# Antibody Fv mutations against an HPt domain-containing protein

The target is an HPt domain-containing protein from Paracoccaceae: MNDLSPRGAVLADHPLAPAERLFRKLAGERLDILSTAWVRLESGRQVPEALVEIRSVAHKIAGTAASLGHSALGWHATEVERLCDEGSGRQELQRALRPLISGLADLVED

The starting Fv, numbered sequentially along each chain, is: VH: QVQLVQSGAEVKKPGASVKVSCKAFGYTFTEYFMHWVRQAPGQGLEWVGWISPNGGKPNYAQKFQGRVTMTRDTSISTAYMELSRLRSDDTAVYYCARSLTPSTGFDIWGQGTMVTVSS VL: DIQMTQSPSSVSASVGDRVTIACRASESVGWLVNWYQQRPGKAPQLLIYAAHYLKSGVPSRFSGSGSGTDFTLTINSLQPEDFATYYCQQNTVRSSTFGGGTKLEIK

Predicted starting complex, target first:
Amino acid sequence: MNDLSPRGAVLADHPLAPAERLFRKLAGERLDILSTAWVRLESGRQVPEALVEIRSVAHKIAGTAASLGHSALGWHATEVERLCDEGSGRQELQRALRPLISGLADLVED
Amino acid sequence: QVQLVQSGAEVKKPGASVKVSCKAFGYTFTEYFMHWVRQAPGQGLEWVGWISPNGGKPNYAQKFQGRVTMTRDTSISTAYMELSRLRSDDTAVYYCARSLTPSTGFDIWGQGTMVTVSS
Amino acid sequence: DIQMTQSPSSVSASVGDRVTIACRASESVGWLVNWYQQRPGKAPQLLIYAAHYLKSGVPSRFSGSGSGTDFTLTINSLQPEDFATYYCQQNTVRSSTFGGGTKLEIK
């Protein structure tokens, strides 16, 4: 919302407006995936599956967020993806996930 | 000590509004989601919504859409829930509670605020 | 919305008994179910998260099990301080749903 406040109003017919609207619509689903994966990391249960899901969501956000006016989310997603690829520990990965989760929560519609 | 401390009991007439506060102590306020849950006398727990930790974006249960407003003031680590157009069936204890993510448990709860709506 | 059906609504038991409380979700919730204890006049307190895991400080006589739609909370060797109402809860980003509660009365 804040990232696009002036652009959202001015960008109503911008070529990327449909993609930005879709990005916001997907925020709830992506937040649910990451929140669920957090519980898996916390419990130590199904950790490999959690890492795959975390990396996949982070990759999709990192690839698109900046061009859609969500640069902070893109940066956080890039950090999460990097930590997944490096095999970083649970603690470090959870620390990186917090700002990504909070930022997605700020975009949840309905 | 990690704790949530809520404002005192309120008595309201139908049609009025109430605003309940919830002040956080002993943890970094902007790292946790804040939820509101209510409990009518002798009844179970009913979730009202959450407010996001950093951006302050609320997400409300459908039943309360249009009547509830959740806000916060991070400078004093305080969350607020305002419920408008009160009805007698809004009489309940209102709790604040925190979680790390929307899917995790609510590990710390406020003491509750009794809101009584009567004519 | 997902409904959480909790049973029984009340149970009366003696100190030392084993008590089991059930909770059924209207659709699969994986293992993302929490359990809370609420003593009379107090706020709820988290007991169990992720269906199975005790919150720090919760006595080991409490345990949780289940996945999918069927979940249980078990109290082994019931103690006088366990007199309370117990609630299950499922969470999604969009909503949280509590079961109707089970009041545990000590004989």

All structures and binding effects here are computed predictions that only experiments could confirm.

1. Q: Heavy S103, in CDR-H3, rests against target S35. What follows from S to Y at position 103? A: The mutation is predicted to weaken binding greatly, so the starting design remains the incumbent. The candidate cannot be placed reliably on the target, leaving its contacts unknown. A tyrosine ring probably needs more room than this spot against the helix offers.

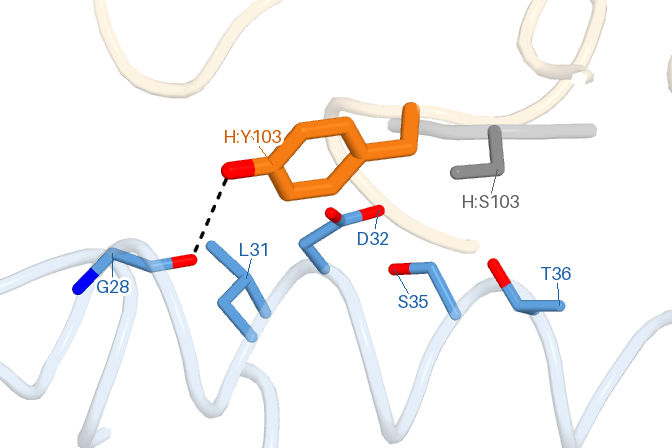
S to Y at heavy position 103, with the old side chain gray, the new one orange, and target residues including D32, S35 and T36 blue. Throughout, dashed lines are the polar contacts of just the one model drawn; the text follows the consensus of the predictions, so the two can differ.

2. Q: Light R94, in CDR-L3, hydrogen-bonds to the backbone of target E109. How does R to S at position 94 fare? A: Predicted binding is essentially unchanged, and the incumbent stays. Serine makes no lasting contact, which suggests that the bond from a flexible arginine to the target's tail contributes little.

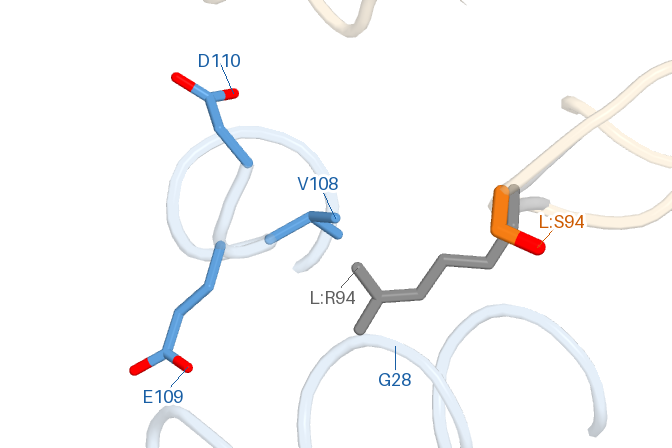
R to S at light position 94, with target V108, E109 and D110.

3. Q: Light V93, in CDR-L3, lies against target L31 and D32. What is the effect of V to L at position 93? A: The modelled interface deteriorates sharply, and valine is kept. No trustworthy bound arrangement emerges. Both side chains are hydrophobic, so shape is the likely cause: leucine reaches farther and may crowd the helix.

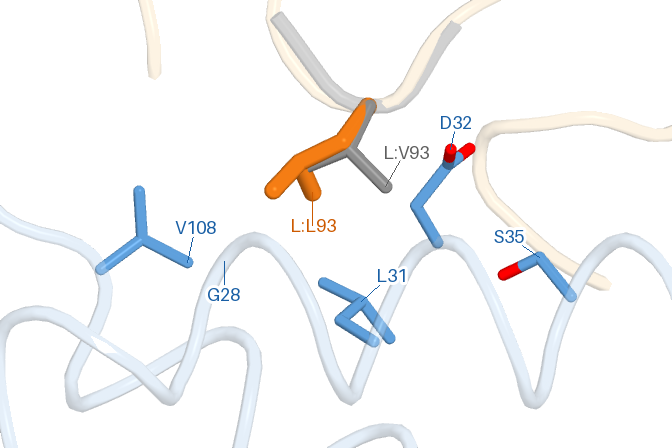
V to L at light position 93, with target G28, L31 and D32.

4. Q: Light Y53, in CDR-L2, touches target S43 at the end of a helix. What does Y to I at position 53 do? A: It is expected to enhance affinity, and this candidate becomes the incumbent. Isoleucine contacts target E42 as well as S43, while light A50 now meets target V39. The more compact side chain may let the loop settle closer.

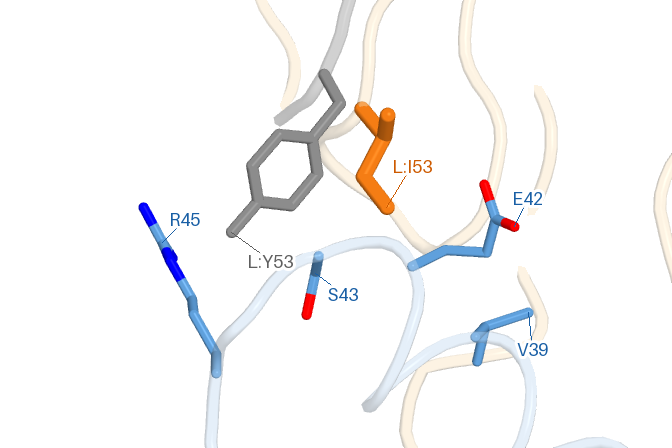
Y to I at light position 53, with target V39, E42 and S43.

5. Q: In the incumbent, light H52 of CDR-L2 leans on target R45. What happens with H to D at position 52? A: The modelled interface improves, and the mutation is carried forward. Aspartate forms a salt bridge with target R45, making complementary charge the likely reason. Farther away, heavy E31 trades a backbone hydrogen bond to target R98 for a salt bridge, and heavy S52 and P53 gain packing on target A105 and S102. Heavy T101 and S103 lose their hydrogen bonds to target S35 and D32.

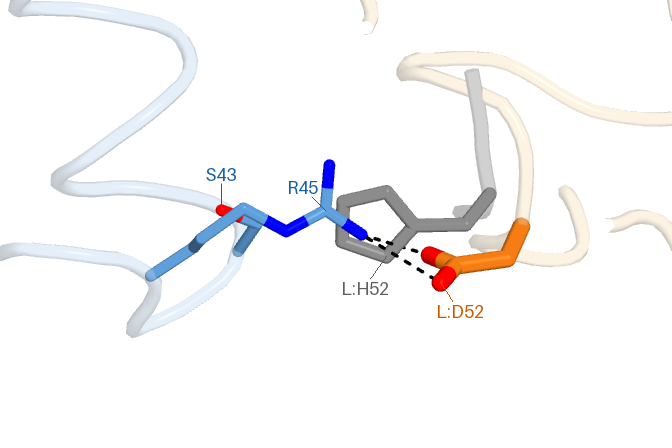
H to D at light position 52, with target S43 and R45.

6. Q: The backbone of heavy G55, in CDR-H2, hydrogen-bonds to target D106. What comes of G to K at position 55? A: The predicted effect is neutral, so glycine stays. Lysine keeps that bond and adds packing against D106, but no salt bridge appears. Heavy N54 loses its bond to target S102, perhaps cancelling any gain.

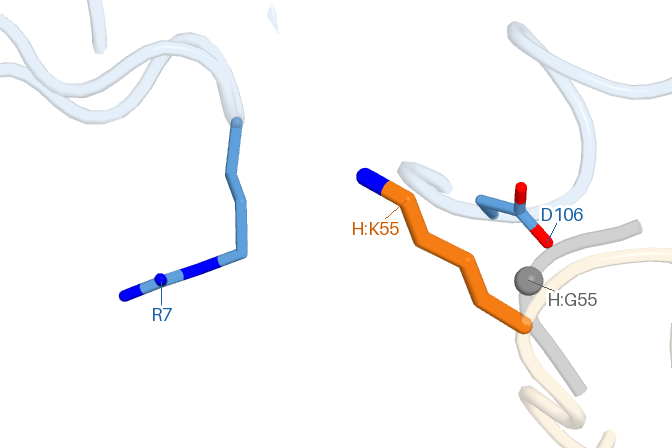
G to K at heavy position 55, with target R7 and D106.

7. Q: Heavy N54, in CDR-H2, hydrogen-bonds through its backbone to target S102. How does N to Q at position 54 compare? A: Expected affinity holds level, and the incumbent stands. Glutamine preserves the bond and rests against S102, while heavy E31 gains a backbone bond to target R98. A main-chain contact plausibly depends little on side-chain length.

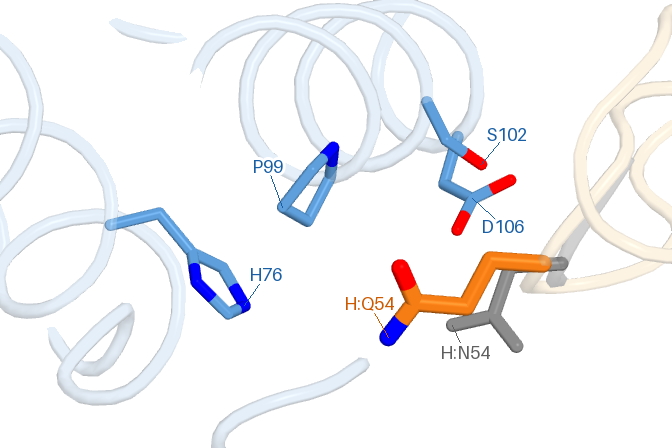
N to Q at heavy position 54, with target P99, S102 and D106.

8. Q: Light W31, in CDR-L1, spreads across target V39, R40 and R45. What results from W to D at position 31? A: Predicted binding stays about the same, and tryptophan is retained. Aspartate replaces the packing with a salt bridge to target R40, possibly an even trade. Elsewhere, heavy E31 gains a backbone bond to target R98, and heavy P53 leaves target S102.

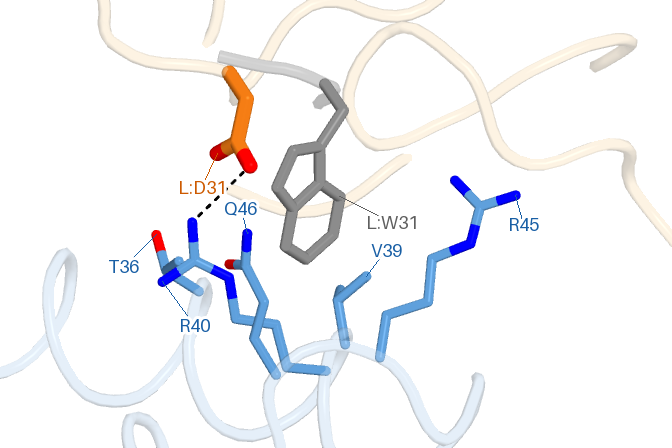
W to D at light position 31, with target V39, R40 and R45.

9. Q: With light W31 still covering target V39, R40 and R45, what about W to I at position 31? A: The modelled interface is comparable to the incumbent's, which is kept. Isoleucine touches target T36 instead, and the heavy chain gains hydrogen bonds while losing some packing and its salt bridge to target R98. The large ring appears dispensable.

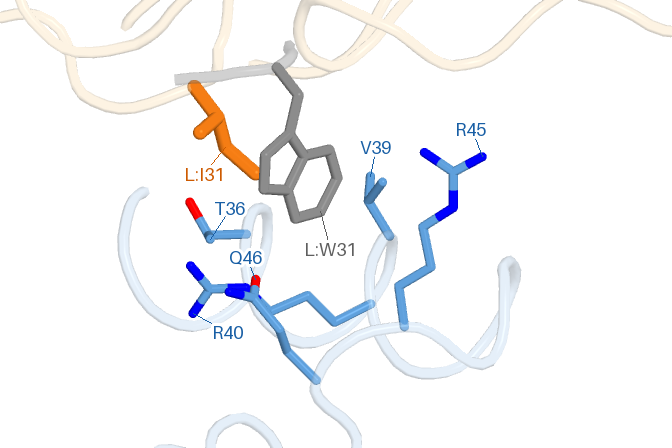
W to I at light position 31, with target T36, V39 and R40.

10. Q: Heavy N54 still has its backbone bond to target S102. What does N to H at position 54 bring? A: No appreciable change in affinity is expected, and asparagine remains. Histidine makes the same bond, as glutamine does, consistent with a contact that relies on the main chain.

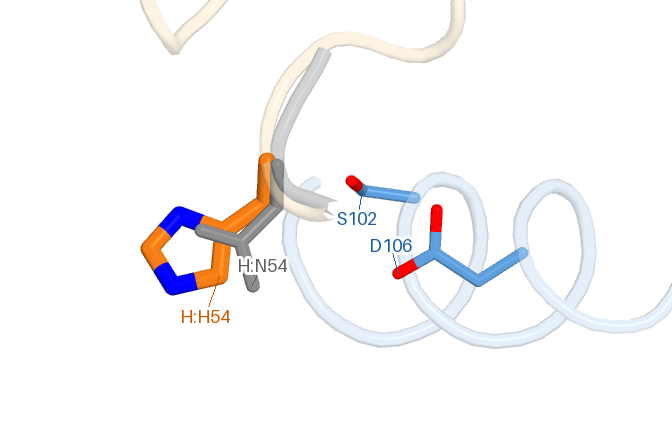
N to H at heavy position 54, with target S102 and D106.

11. Q: Light L32, in CDR-L1, sits against target T36 and V39. How does L to F at position 32 turn out? A: The predicted effect is negligible, so leucine stays. Phenylalanine keeps only the T36 contact, while heavy E31 and Q65 gain hydrogen bonds to target R98 and D110. The site seems to accommodate a ring without benefiting from it.

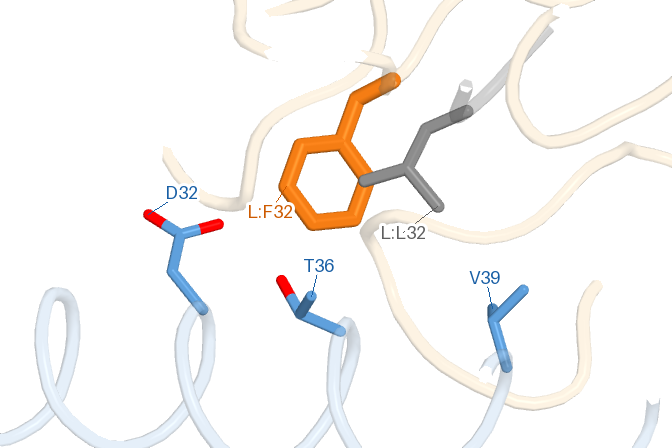
L to F at light position 32, with target D32, T36 and V39.

12. Q: Light D52 forms a salt bridge with target R45. What follows from D to W at position 52? A: The mutation is predicted to diminish binding severely, and the incumbent keeps aspartate. Tryptophan lies against R45 but cannot pair with its charge. Histidine also lacks the salt bridge and trails aspartate, so charge probably matters here, and bulk may add a penalty.

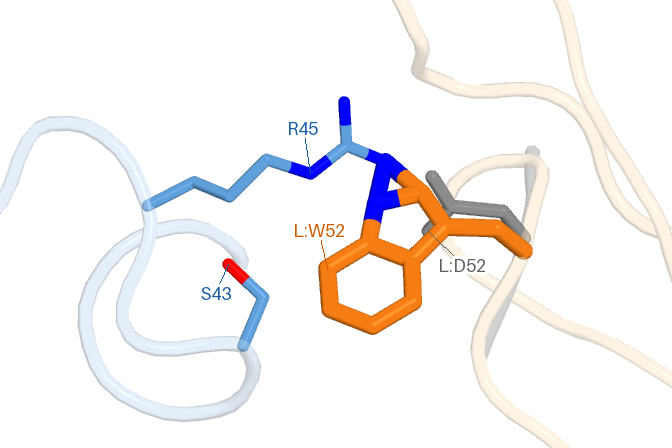
D to W at light position 52, with target S43 and R45.

13. Q: Heavy S52, in CDR-H2, touches target A105 and hydrogen-bonds to target D106. What is the effect of S to N at position 52? A: It is predicted to strengthen binding, and the candidate takes over as incumbent. Asparagine bonds to D106 and to the side chain and backbone of target S102, probably because its amide reaches farther and offers separate donor and acceptor groups. Heavy N54 now bonds to S102 through its side chain instead of its backbone. Heavy E31 and T101 also gain hydrogen bonds, while heavy P53 and G55 lose contacts.

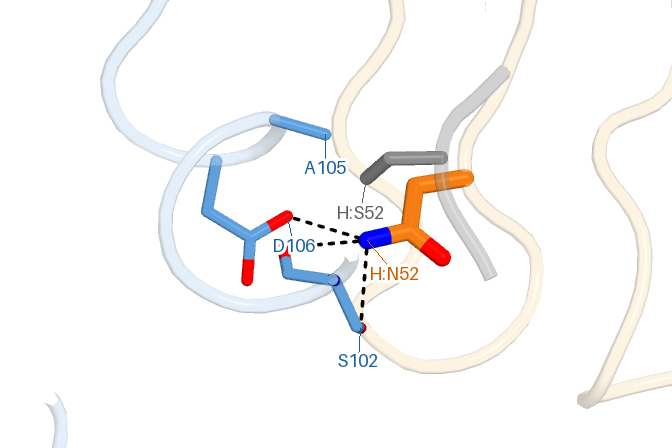
S to N at heavy position 52, with target S102, A105 and D106.

14. Q: Heavy P58, in CDR-H2, has no persistent contact with the target. What happens with P to T at position 58? A: Expected affinity is much the same, and proline is retained. Threonine only grazes target D110, while heavy N52 loses its bonds to target D106 and the S102 backbone. The contacts do not explain why those losses carry no evident cost.

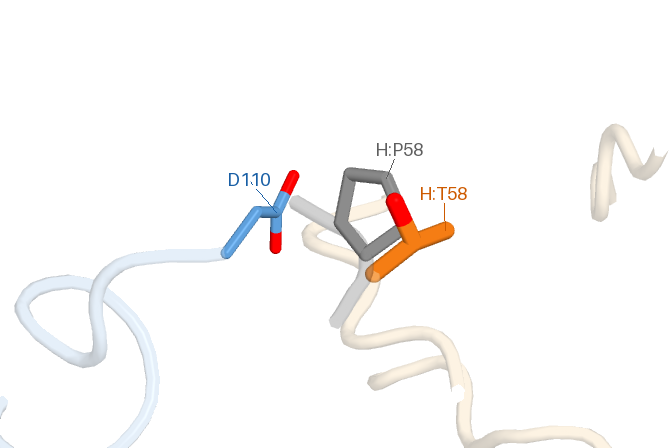
P to T at heavy position 58, with target D110.

15. Q: Heavy E31, in CDR-H1, engages target R98 through packing, a salt bridge and a hydrogen bond from its own backbone. How does E to Q at position 31 fare? A: The predicted effect is neutral, leaving the incumbent in place. Glutamine gives up the salt bridge but preserves the rest. This charge pair may be worth little because water competes for it.

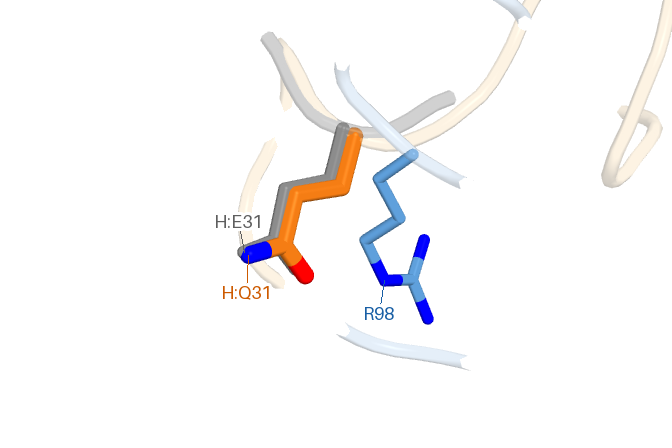
E to Q at heavy position 31, with target R98.

16. Q: Heavy K57, in CDR-H2, lies along target D106 and hydrogen-bonds to the target backbone at D106 and V108. What does K to I at position 57 do? A: Modelled binding is about equal, so lysine stays. Isoleucine keeps the packing without the bonds, and heavy T101 gains contact with target W38. The hydrocarbon stem of lysine may matter more than its charged tip.

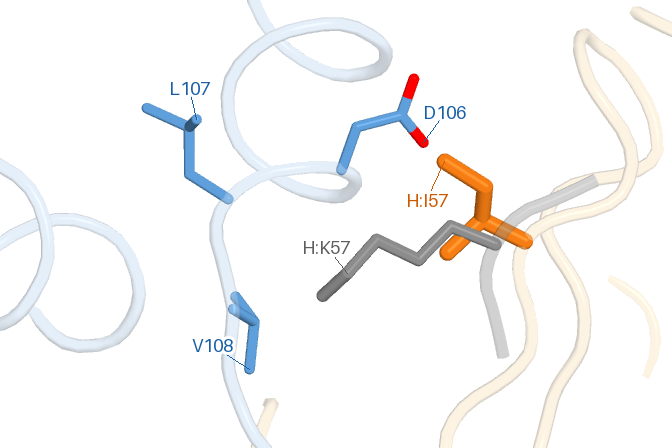
K to I at heavy position 57, with target D106, L107 and V108.

The best design overall combines Y to I at light position 53, H to D at light position 52 and S to N at heavy position 52. Together they are predicted to strengthen binding greatly over the start, and the interface is modelled with confidence.

Its sequence is: VH: QVQLVQSGAEVKKPGASVKVSCKAFGYTFTEYFMHWVRQAPGQGLEWVGWINPNGGKPNYAQKFQGRVTMTRDTSISTAYMELSRLRSDDTAVYYCARSLTPSTGFDIWGQGTMVTVSS VL: DIQMTQSPSSVSASVGDRVTIACRASESVGWLVNWYQQRPGKAPQLLIYAADILKSGVPSRFSGSGSGTDFTLTINSLQPEDFATYYCQQNTVRSSTFGGGTKLEIK

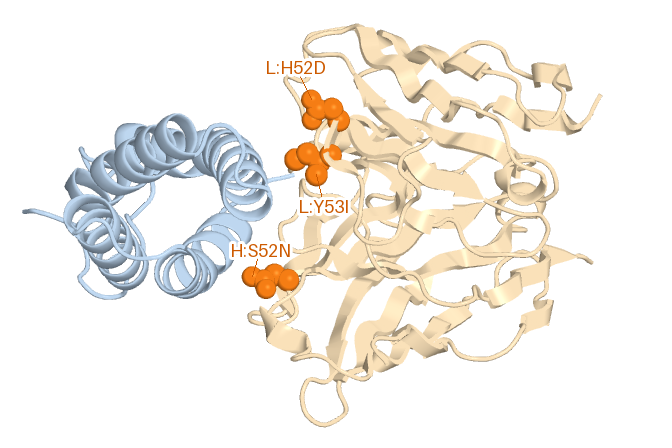
The whole final complex, with the target pale blue, the binder pale orange and the side chains that differ from the start as orange spheres.

Against this target, the predictions favor an acidic side chain at light 52 facing target R45, a compact hydrophobic one at light 53 beside target S43, and an amide at heavy 52 that can hydrogen-bond around target S102 and D106. Along the target helix from G28 to S35, they favor small residues: serine at heavy 103 and valine at light 93. Heavy F33, W50 and L100 supply hydrophobic packing across target I101, A105, V108 and W38, although no candidate tests their importance.

The models disfavor extra bulk at heavy 103 or light 93, and a large aromatic in place of the acid at light 52. They tolerate the individual mutations tried at light 31, 32 and 94 and heavy 31, 54, 55, 57 and 58, without rewarding them. The predicted value of a salt bridge depends on its location: pairing with target R45 is favored, whereas gaining a bridge to target R40 or losing the bridge to target R98 makes little net difference.